Student: How does a binder grip a surface crowded with arginines? Their charged tips invite carboxylates, but their long stems, and the hydrophobic residues between them, offer nonpolar contact too. My target is a bacterial YARHG domain-containing protein, and my starting design is an 84-residue helical minibinder.

Target: MNLVRWSYARRNTIRGYFDKFPNSTFYFRRIRNYFSLQSLDWHEEDPEVSPSDREEMQLLLNRTLGREKAYKNRRAINK

Starting binder: GKKKKKKKASKAAAKAQQREFQRQFTREEQQEFRESAQEDHQERLQEILQAARQGSPAAVAAALRELQEDMQEDQRTLELMQQQ

Predicted complex (target, then binder):
Amino acid sequence: MNLVRWSYARRNTIRGYFDKFPNSTFYFRRIRNYFSLQSLDWHEEDPEVSPSDREEMQLLLNRTLGREKAYKNRRAINK
Amino acid sequence: GKKKKKKKASKAAAKAQQREFQRQFTREEQQEFRESAQEDHQERLQEILQAARQGSPAAVAAALRELQEDMQEDQRTLELMQQQ
Repeated sequence: MNLVRWSYARRNTIRGYFDKFPNSTFYFRRIRNYFSLQSLDWHEEDPEVSPSDREEMQLLLNRTLGREKAYKNRRAINK
Repeated sequence: GKKKKKKKASKAAAKAQQREFQRQFTREEQQEFRESAQEDHQERLQEILQAARQGSPAAVAAALRELQEDMQEDQRTLELMQQQ
């Protein structure tokens, strides 16, 4: 899937949109040096959001923001 | 309606999906969220105190209101993570 667009909703919260979920909105909160999916406004016409979809969305957003290394490093510690 | 009334089943599935997502937060992720949010709020408070020294009462009041709203939202999010 691909990140279509993003914008800041609040100081430390990003609103993201993905082509796999065209009717849904995803909210990412900054956790120190990376962004983590915090909540979602899921639309019933969109596919279900799996755990792998969550990981992919977080990877895509953090990559776009230049935080991919921080994200991957933190995920490795939390495994 | 029958089993094929997918719109009603889809609404229940939407609710279930949000609950399932919220259940996926580990205790480590909850703690990291809590600590990071606390750091953000402290940093913001210091910025507001510094602005207050520069004599903009209206700007300070607006910033404090925004900080309060941020703290309430972060607290609500943490509560949702812990209910699962």

Tutor: That design places its first helix against target Leu40, Trp42 and Val49, while its second and third bring acidic side chains to target arginines. All structures and binding effects here are computed, not measured in a laboratory. Each candidate carries mutations in the binder and is compared with the parent, the best design so far.

Student: How do glutamine 22 to phenylalanine, histidine 41 to tyrosine and arginine 44 to phenylalanine look for binding?

Tutor: Promising: predicted binding improves, and this becomes the parent. Binder Arg44 lay against target Arg11, positive beside positive; Phe44 keeps the packing without the charge, which may help. Phe22 grazes target Gln38, where glutamine had no steady partner, and Tyr41 only brushes target Arg29, as histidine did. Binder Glu43 also gains a salt bridge to target Arg30. No mutation can take sole credit.

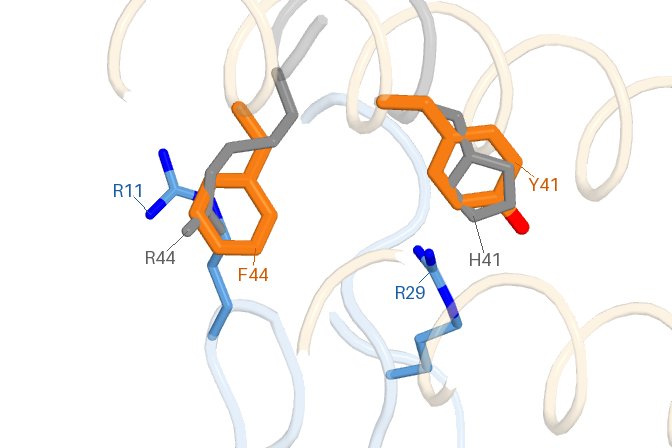
Arginine 44 to phenylalanine and histidine 41 to tyrosine near target Arg11 and Arg29, with old side chains gray, new ones orange and target residues blue. In every panel, a dashed line is a polar contact in that particular model; the text counts only contacts that most of the models share.

Student: With phenylalanine 33 to valine, alanine 37 to valine and glutamate 39 to tyrosine, would you expect a stronger or weaker binder?

Tutor: Neither; it is predicted to be comparable, so the parent stays. Val33 still touches target Ile31 but no longer reaches target Arg29, which Val37 now packs against, perhaps compensating. Tyr39 gives up the salt bridge to target Arg32 and finds no lasting replacement.

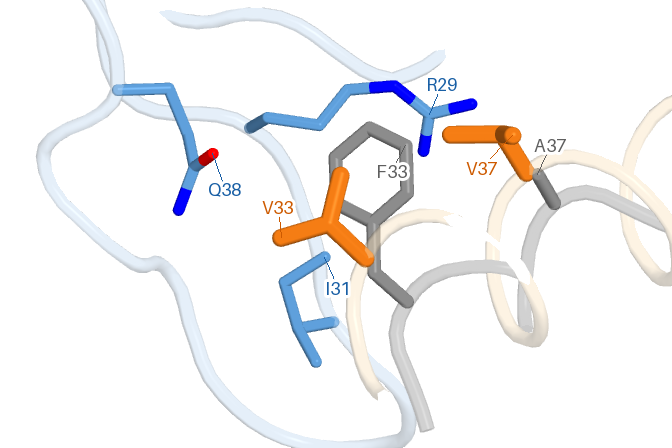
Phenylalanine 33 to valine and alanine 37 to valine, with target Arg29, Ile31 and Gln38.

Student: Is the candidate with glutamate 29 to proline and glutamate 35 to aspartate better, worse or a tie?

Tutor: Far worse in the prediction, with no reliable placement on the target. In the parent, Glu29 hydrogen-bonds to target Asn78 and Glu35 pairs with target Arg32. Proline lacks a backbone NH and could disturb the second helix, while aspartate shortens the acid's reach, but both explanations are inferences.

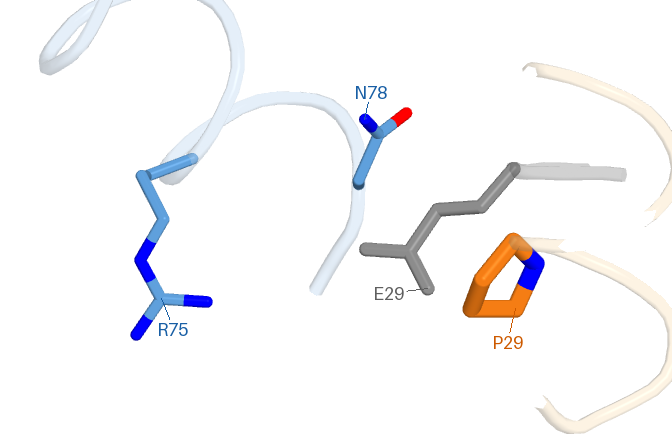
Glutamate 29 to proline, with target Arg75 and Asn78.

Student: Do phenylalanine 44 to arginine and aspartate 70 to glutamate improve recognition of the target?

Tutor: Yes, predicted recognition improves, and both carry forward. On the third helix, Asp70 paired with target Arg10; the longer Glu70 instead forms a salt bridge with target Arg29 and a hydrogen bond with target Asn12. Since Arg44 restores the like-charge contact with target Arg11, the glutamate is the likelier source of the gain, though it isn't tested alone.

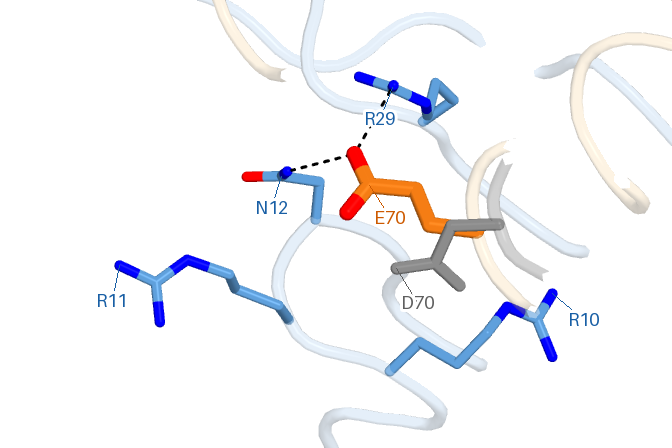
Aspartate 70 to glutamate, with target Arg10, Arg11, Asn12 and Arg29.

Student: What is the outlook for phenylalanine 22 to aspartate, glutamate 39 to methionine and glutamate 70 to aspartate?

Tutor: Very poor; predicted binding deteriorates sharply, and the binding arrangement becomes uncertain. The mutations remove the ring now resting on target Ser39, take away an acid facing target Arg32, and shorten the one reaching target Asn12 and Arg29. Earlier designs dock with Asp70, so that reversal alone probably isn't the explanation.

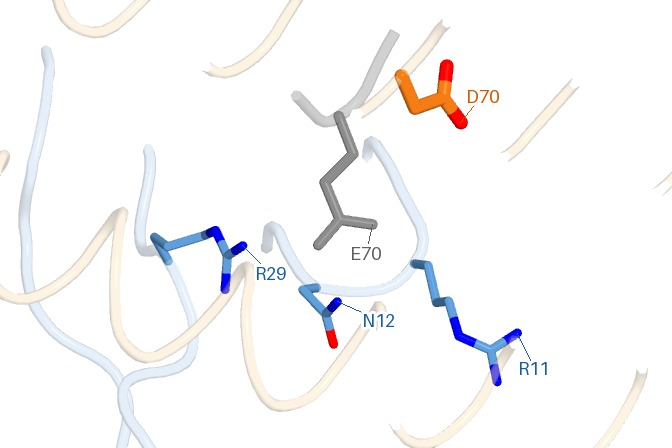
Glutamate 70 to aspartate, with the candidate laid onto the parent's pose beside target Arg11, Asn12 and Arg29.

Student: Would glutamine 17 to methionine with glutamate 39 to tryptophan make a stronger or weaker binder?

Tutor: Much weaker, as modelled. Gln17, on the first helix, packs against target Trp42 and Val49 and hydrogen-bonds to the Val49 backbone. Methionine preserves the packing but cannot supply that bond. Trp39 loses the pairing with target Arg32 and settles on nothing. Tyrosine lost it too in a candidate that tied, which makes me suspect position 17.

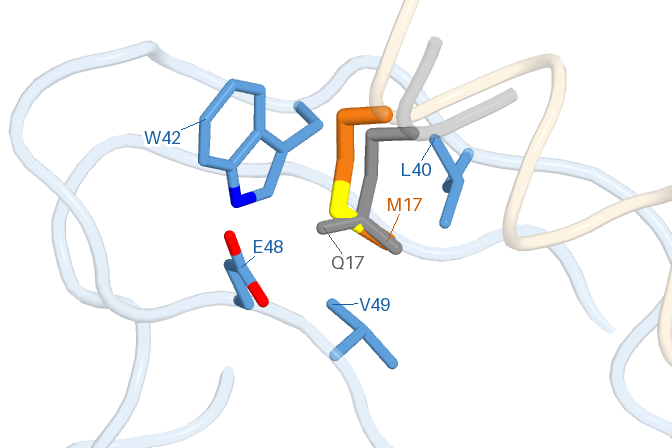
Glutamine 17 to methionine, with target Leu40, Trp42, Glu48 and Val49.

Student: How would you tag glutamine 17 to leucine, phenylalanine 33 to tryptophan and glutamate 47 to lysine: better, worse or tie?

Tutor: Worse, by a wide predicted margin, and no dependable complex emerges. Leucine cannot make Gln17's bond to the target backbone. Tryptophan may crowd the spot where Phe33 meets target Arg29, Ile31 and Gln38, and lysine puts a positive charge where Glu47 paired with target Arg11. Any of these could contribute.

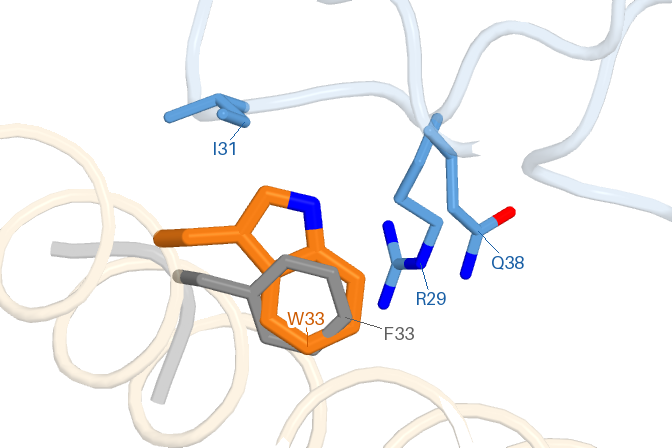
Phenylalanine 33 to tryptophan, with target Arg29, Ile31 and Gln38.

Student: Is recognition improved by glutamate 32 to leucine, glutamate 47 to tyrosine and aspartate 74 to serine?

Tutor: No, computed recognition worsens greatly. Binder Glu32 packs on target Ile31, hydrogen-bonds to target Tyr34 and Asn78, and pairs with target Arg74; leucine merely rests against Asn78. Tyr47 lets go of target Arg11, and Ser74 reduces a salt bridge with target Arg29 to a hydrogen bond. Stripping acids from such a positive surface is plausibly the cost.

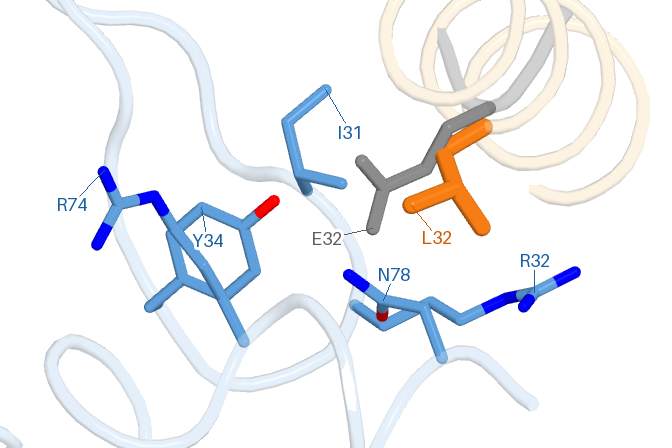
Glutamate 32 to leucine, with target Ile31, Arg32, Tyr34, Arg74 and Asn78.

Student: How do glutamine 17 to glutamate and glutamate 39 to aspartate look?

Tutor: Poor; predicted binding falls steeply. Asp39 keeps the salt bridge to target Arg32, so suspicion again falls on position 17. Glutamate has nearly glutamine's shape, but its carboxylate cannot donate a hydrogen bond. It loses the contacts with target Trp42 and Val49 and sits near the like-charged target Glu48. This corner of the site apparently doesn't welcome an acid.

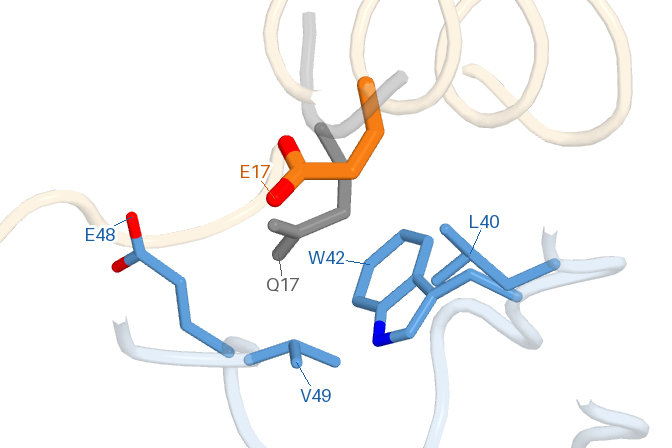
Glutamine 17 to glutamate, with target Leu40, Trp42, Glu48 and Val49.

Student: If serine 36 to alanine and threonine 77 to asparagine are made, is the binder stronger or weaker?

Tutor: Stronger, by prediction, and this is the new parent. Ala36 keeps serine's packing on target Ile31 but drops its hydrogen bond to the backbone of target Arg32. Asn77 only skims target Gln38 and Ser39, much as threonine skimmed Gln38. The contacts don't explain the gain, though alanine's preference for helices might contribute.

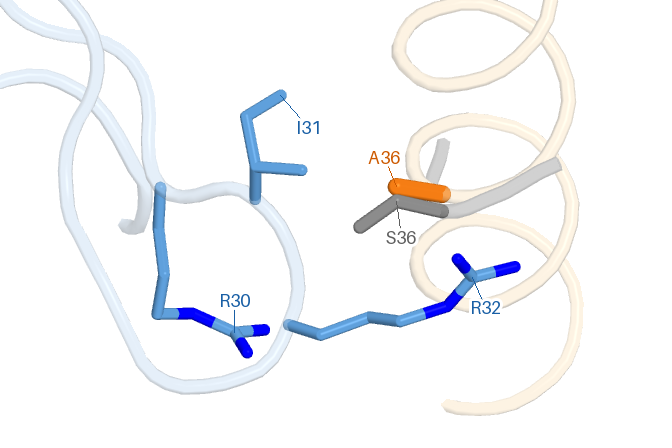
Serine 36 to alanine, with target Arg30, Ile31 and Arg32.

Student: Better, worse or tie for alanine 36 to tyrosine with aspartate 74 to tyrosine?

Tutor: Far worse, the prediction says, and it cannot place the binder with confidence. Serine and alanine both fit against target Ile31, so a large ring may simply lack room there. Tyr74 also removes a charge that paired with target Arg29.

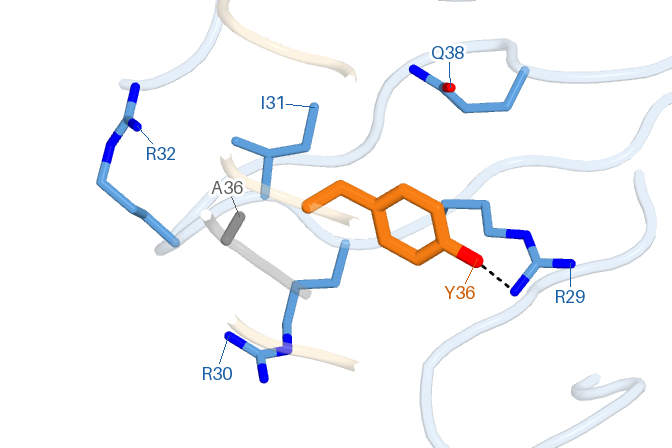
Alanine 36 to tyrosine, with target Arg29, Arg30, Ile31, Arg32 and Gln38.

Student: Do glutamate 32 to tryptophan and aspartate 74 to serine give better recognition?

Tutor: No, predicted recognition worsens. Trp32 spreads across target Ile31, Arg74, Arg75 and Asn78, but forfeits the hydrogen bond to target Tyr34 and the salt bridge to target Arg74. Binder Ser74 hardly reaches target Arg29, and binder Glu70 loses its hold there too. Broader packing seems not to repay those polar losses.

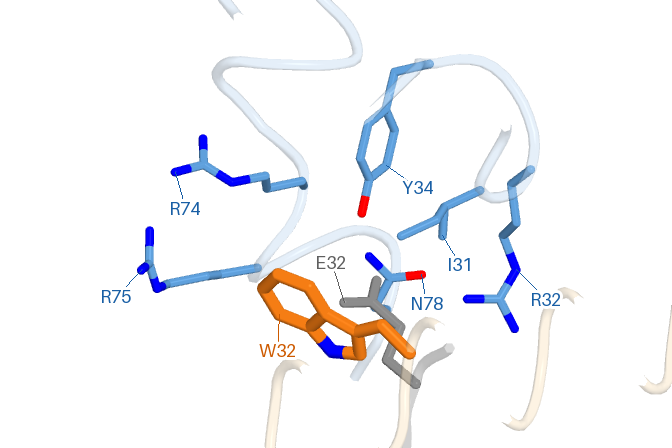
Glutamate 32 to tryptophan, with target Ile31, Arg32, Tyr34, Arg74, Arg75 and Asn78.

Student: How does binding look with phenylalanine 25 to glutamate and asparagine 77 to tyrosine?

Tutor: Very poor, with a large predicted decline. Phe25, in the loop after the first helix, lies against target Gln38 and Arg54. Glutamate might seem a natural partner for that arginine, yet makes only glancing contact. Tyr77 does pack on Gln38, but binder Phe21 and Phe33 lose their contact with it, suggesting that the aromatic cluster is disrupted.

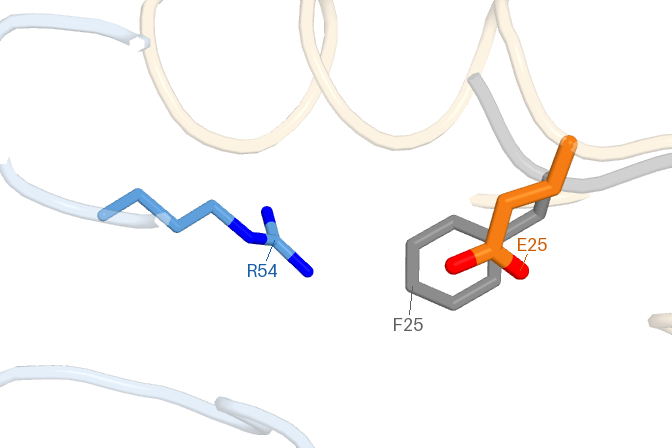
Phenylalanine 25 to glutamate near target Arg54, with the parent laid onto the candidate's pose.

Student: Stronger or weaker with phenylalanine 33 to valine, aspartate 40 to glutamine and glutamate 70 to methionine?

Tutor: Weaker, as computed. Gln40 hydrogen-bonds to target Asn12, Arg29 and the Arg30 backbone, but lacks aspartate's salt bridges to both arginines. Met70 only brushes the target residues that glutamate held, Asn12 and Arg29, and Val33 retains just target Ile31. That valine appeared earlier in a tie, albeit with Val37, so I lean toward the lost charges as the cause.

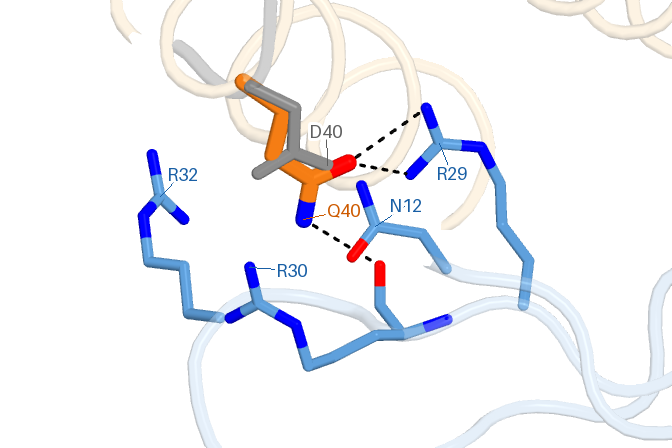
Aspartate 40 to glutamine, with target Asn12, Arg29, Arg30 and Arg32.

Student: Which tag fits phenylalanine 25 to glutamine with glutamate 39 to tryptophan?

Tutor: Worse, and the predicted drop is large. Gln25 leaves target Gln38 and scarcely meets target Arg54, while Trp39 again trades a salt bridge for no stable contact. Charged and neutral polar replacements at 25 both lose the packing, which suggests the ring matters, though Trp39 may share the blame here.

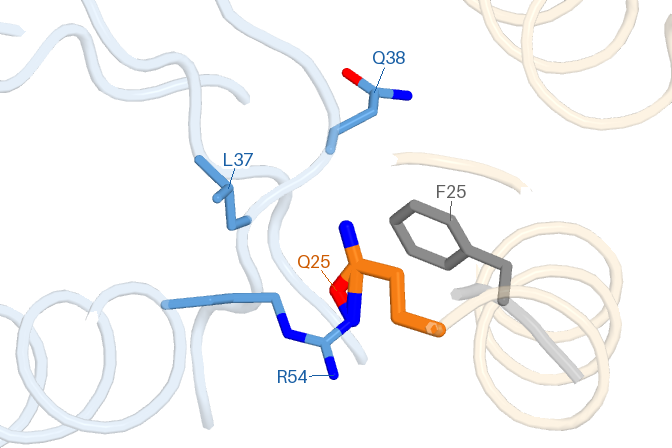
Phenylalanine 25 to glutamine, with target Leu37, Gln38 and Arg54.

Student: Do alanine 37 to tyrosine and glutamate 39 to valine improve recognition?

Tutor: No; predicted recognition is essentially unaffected, and the parent stays. Tyr37 packs on target Arg29, which alanine hardly reached, and hydrogen-bonds to target Gln38. Val39 abandons target Arg32, and binder Glu32 loses its bond to target Tyr34. Gains and losses may cancel.

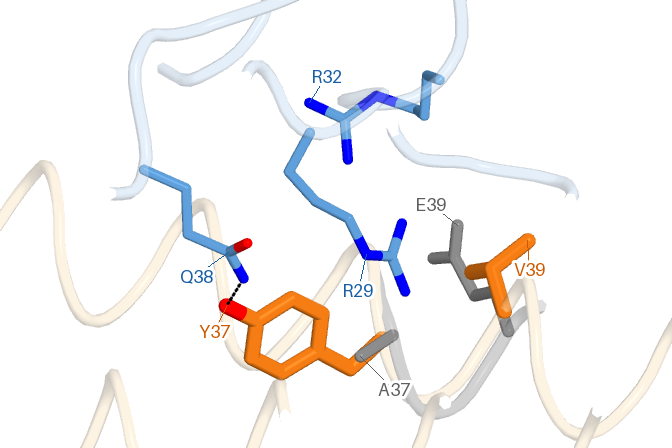
Alanine 37 to tyrosine and glutamate 39 to valine, with target Arg29, Arg32 and Gln38.

Student: How do glutamine 24 to methionine and arginine 44 to phenylalanine look for binding?

Tutor: Promising: predicted binding improves, and both are kept. Gln24, late in the first helix, only grazed the target; Met24 packs against target Ser50, Pro51 and Arg54, a plausible home for a flexible nonpolar chain. Phe44 again removes the like charge beside target Arg11, and binder Glu66 gains a hydrogen bond to that arginine's backbone. Their shares cannot be separated.

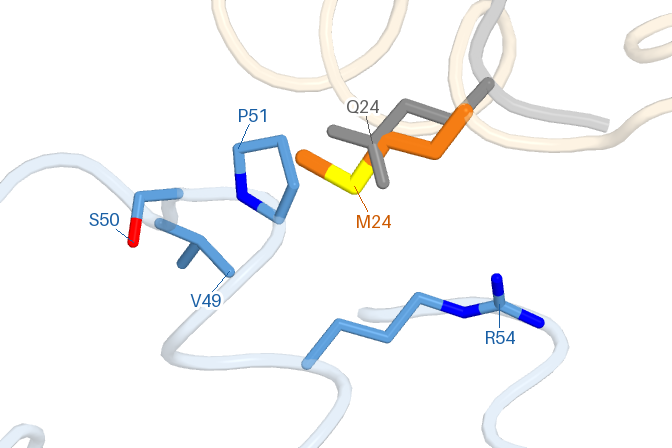
Glutamine 24 to methionine, with target Val49, Ser50, Pro51 and Arg54.

Student: Which design is best overall?

Tutor: That one, with far better predicted binding than the start and a confidently modelled interface. It carries Phe22, Met24, Ala36, Tyr41, Phe44, Glu70 and Asn77.

Final binder: GKKKKKKKASKAAAKAQQREFFRMFTREEQQEFREAAQEDYQEFLQEILQAARQGSPAAVAAALRELQEEMQEDQRNLELMQQQ

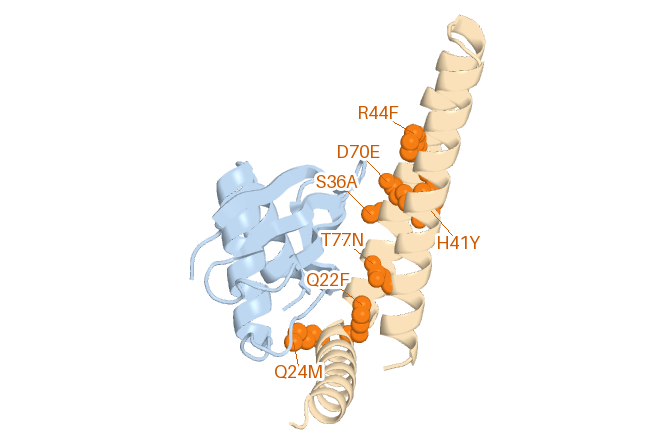
The whole final complex, with the target pale blue, the binder pale orange and side chains that differ from the start as orange spheres.

Student: So what does this target want from a binder?

Tutor: Mutations come in groups, so each preference is an inference. The predictions favor a neutral hydrogen-bond donor at binder position 17, reaching the backbone of target Val49, and nonpolar packing from binder Phe21, Phe22, Met24, Phe25 and Phe33 around target Gln38, Ser39, Pro51 and Arg54. They favor acids at binder 32, facing target Tyr34 and Arg74, at 47, facing target Arg11, and at 40, 70 and 74, around target Arg29, with glutamate's reach at 70.

Binder position 36 seems to need a small side chain. Position 44 can be arginine or phenylalanine, though the ring avoids like charges, and the acid at 39 can go without a predicted penalty when 37 grows. The predictions argue against proline at 29, bulk at 36, polar residues at 25, an acid or a purely nonpolar chain at 17, and trading away the acids at 32, 40, 47, 70 or 74.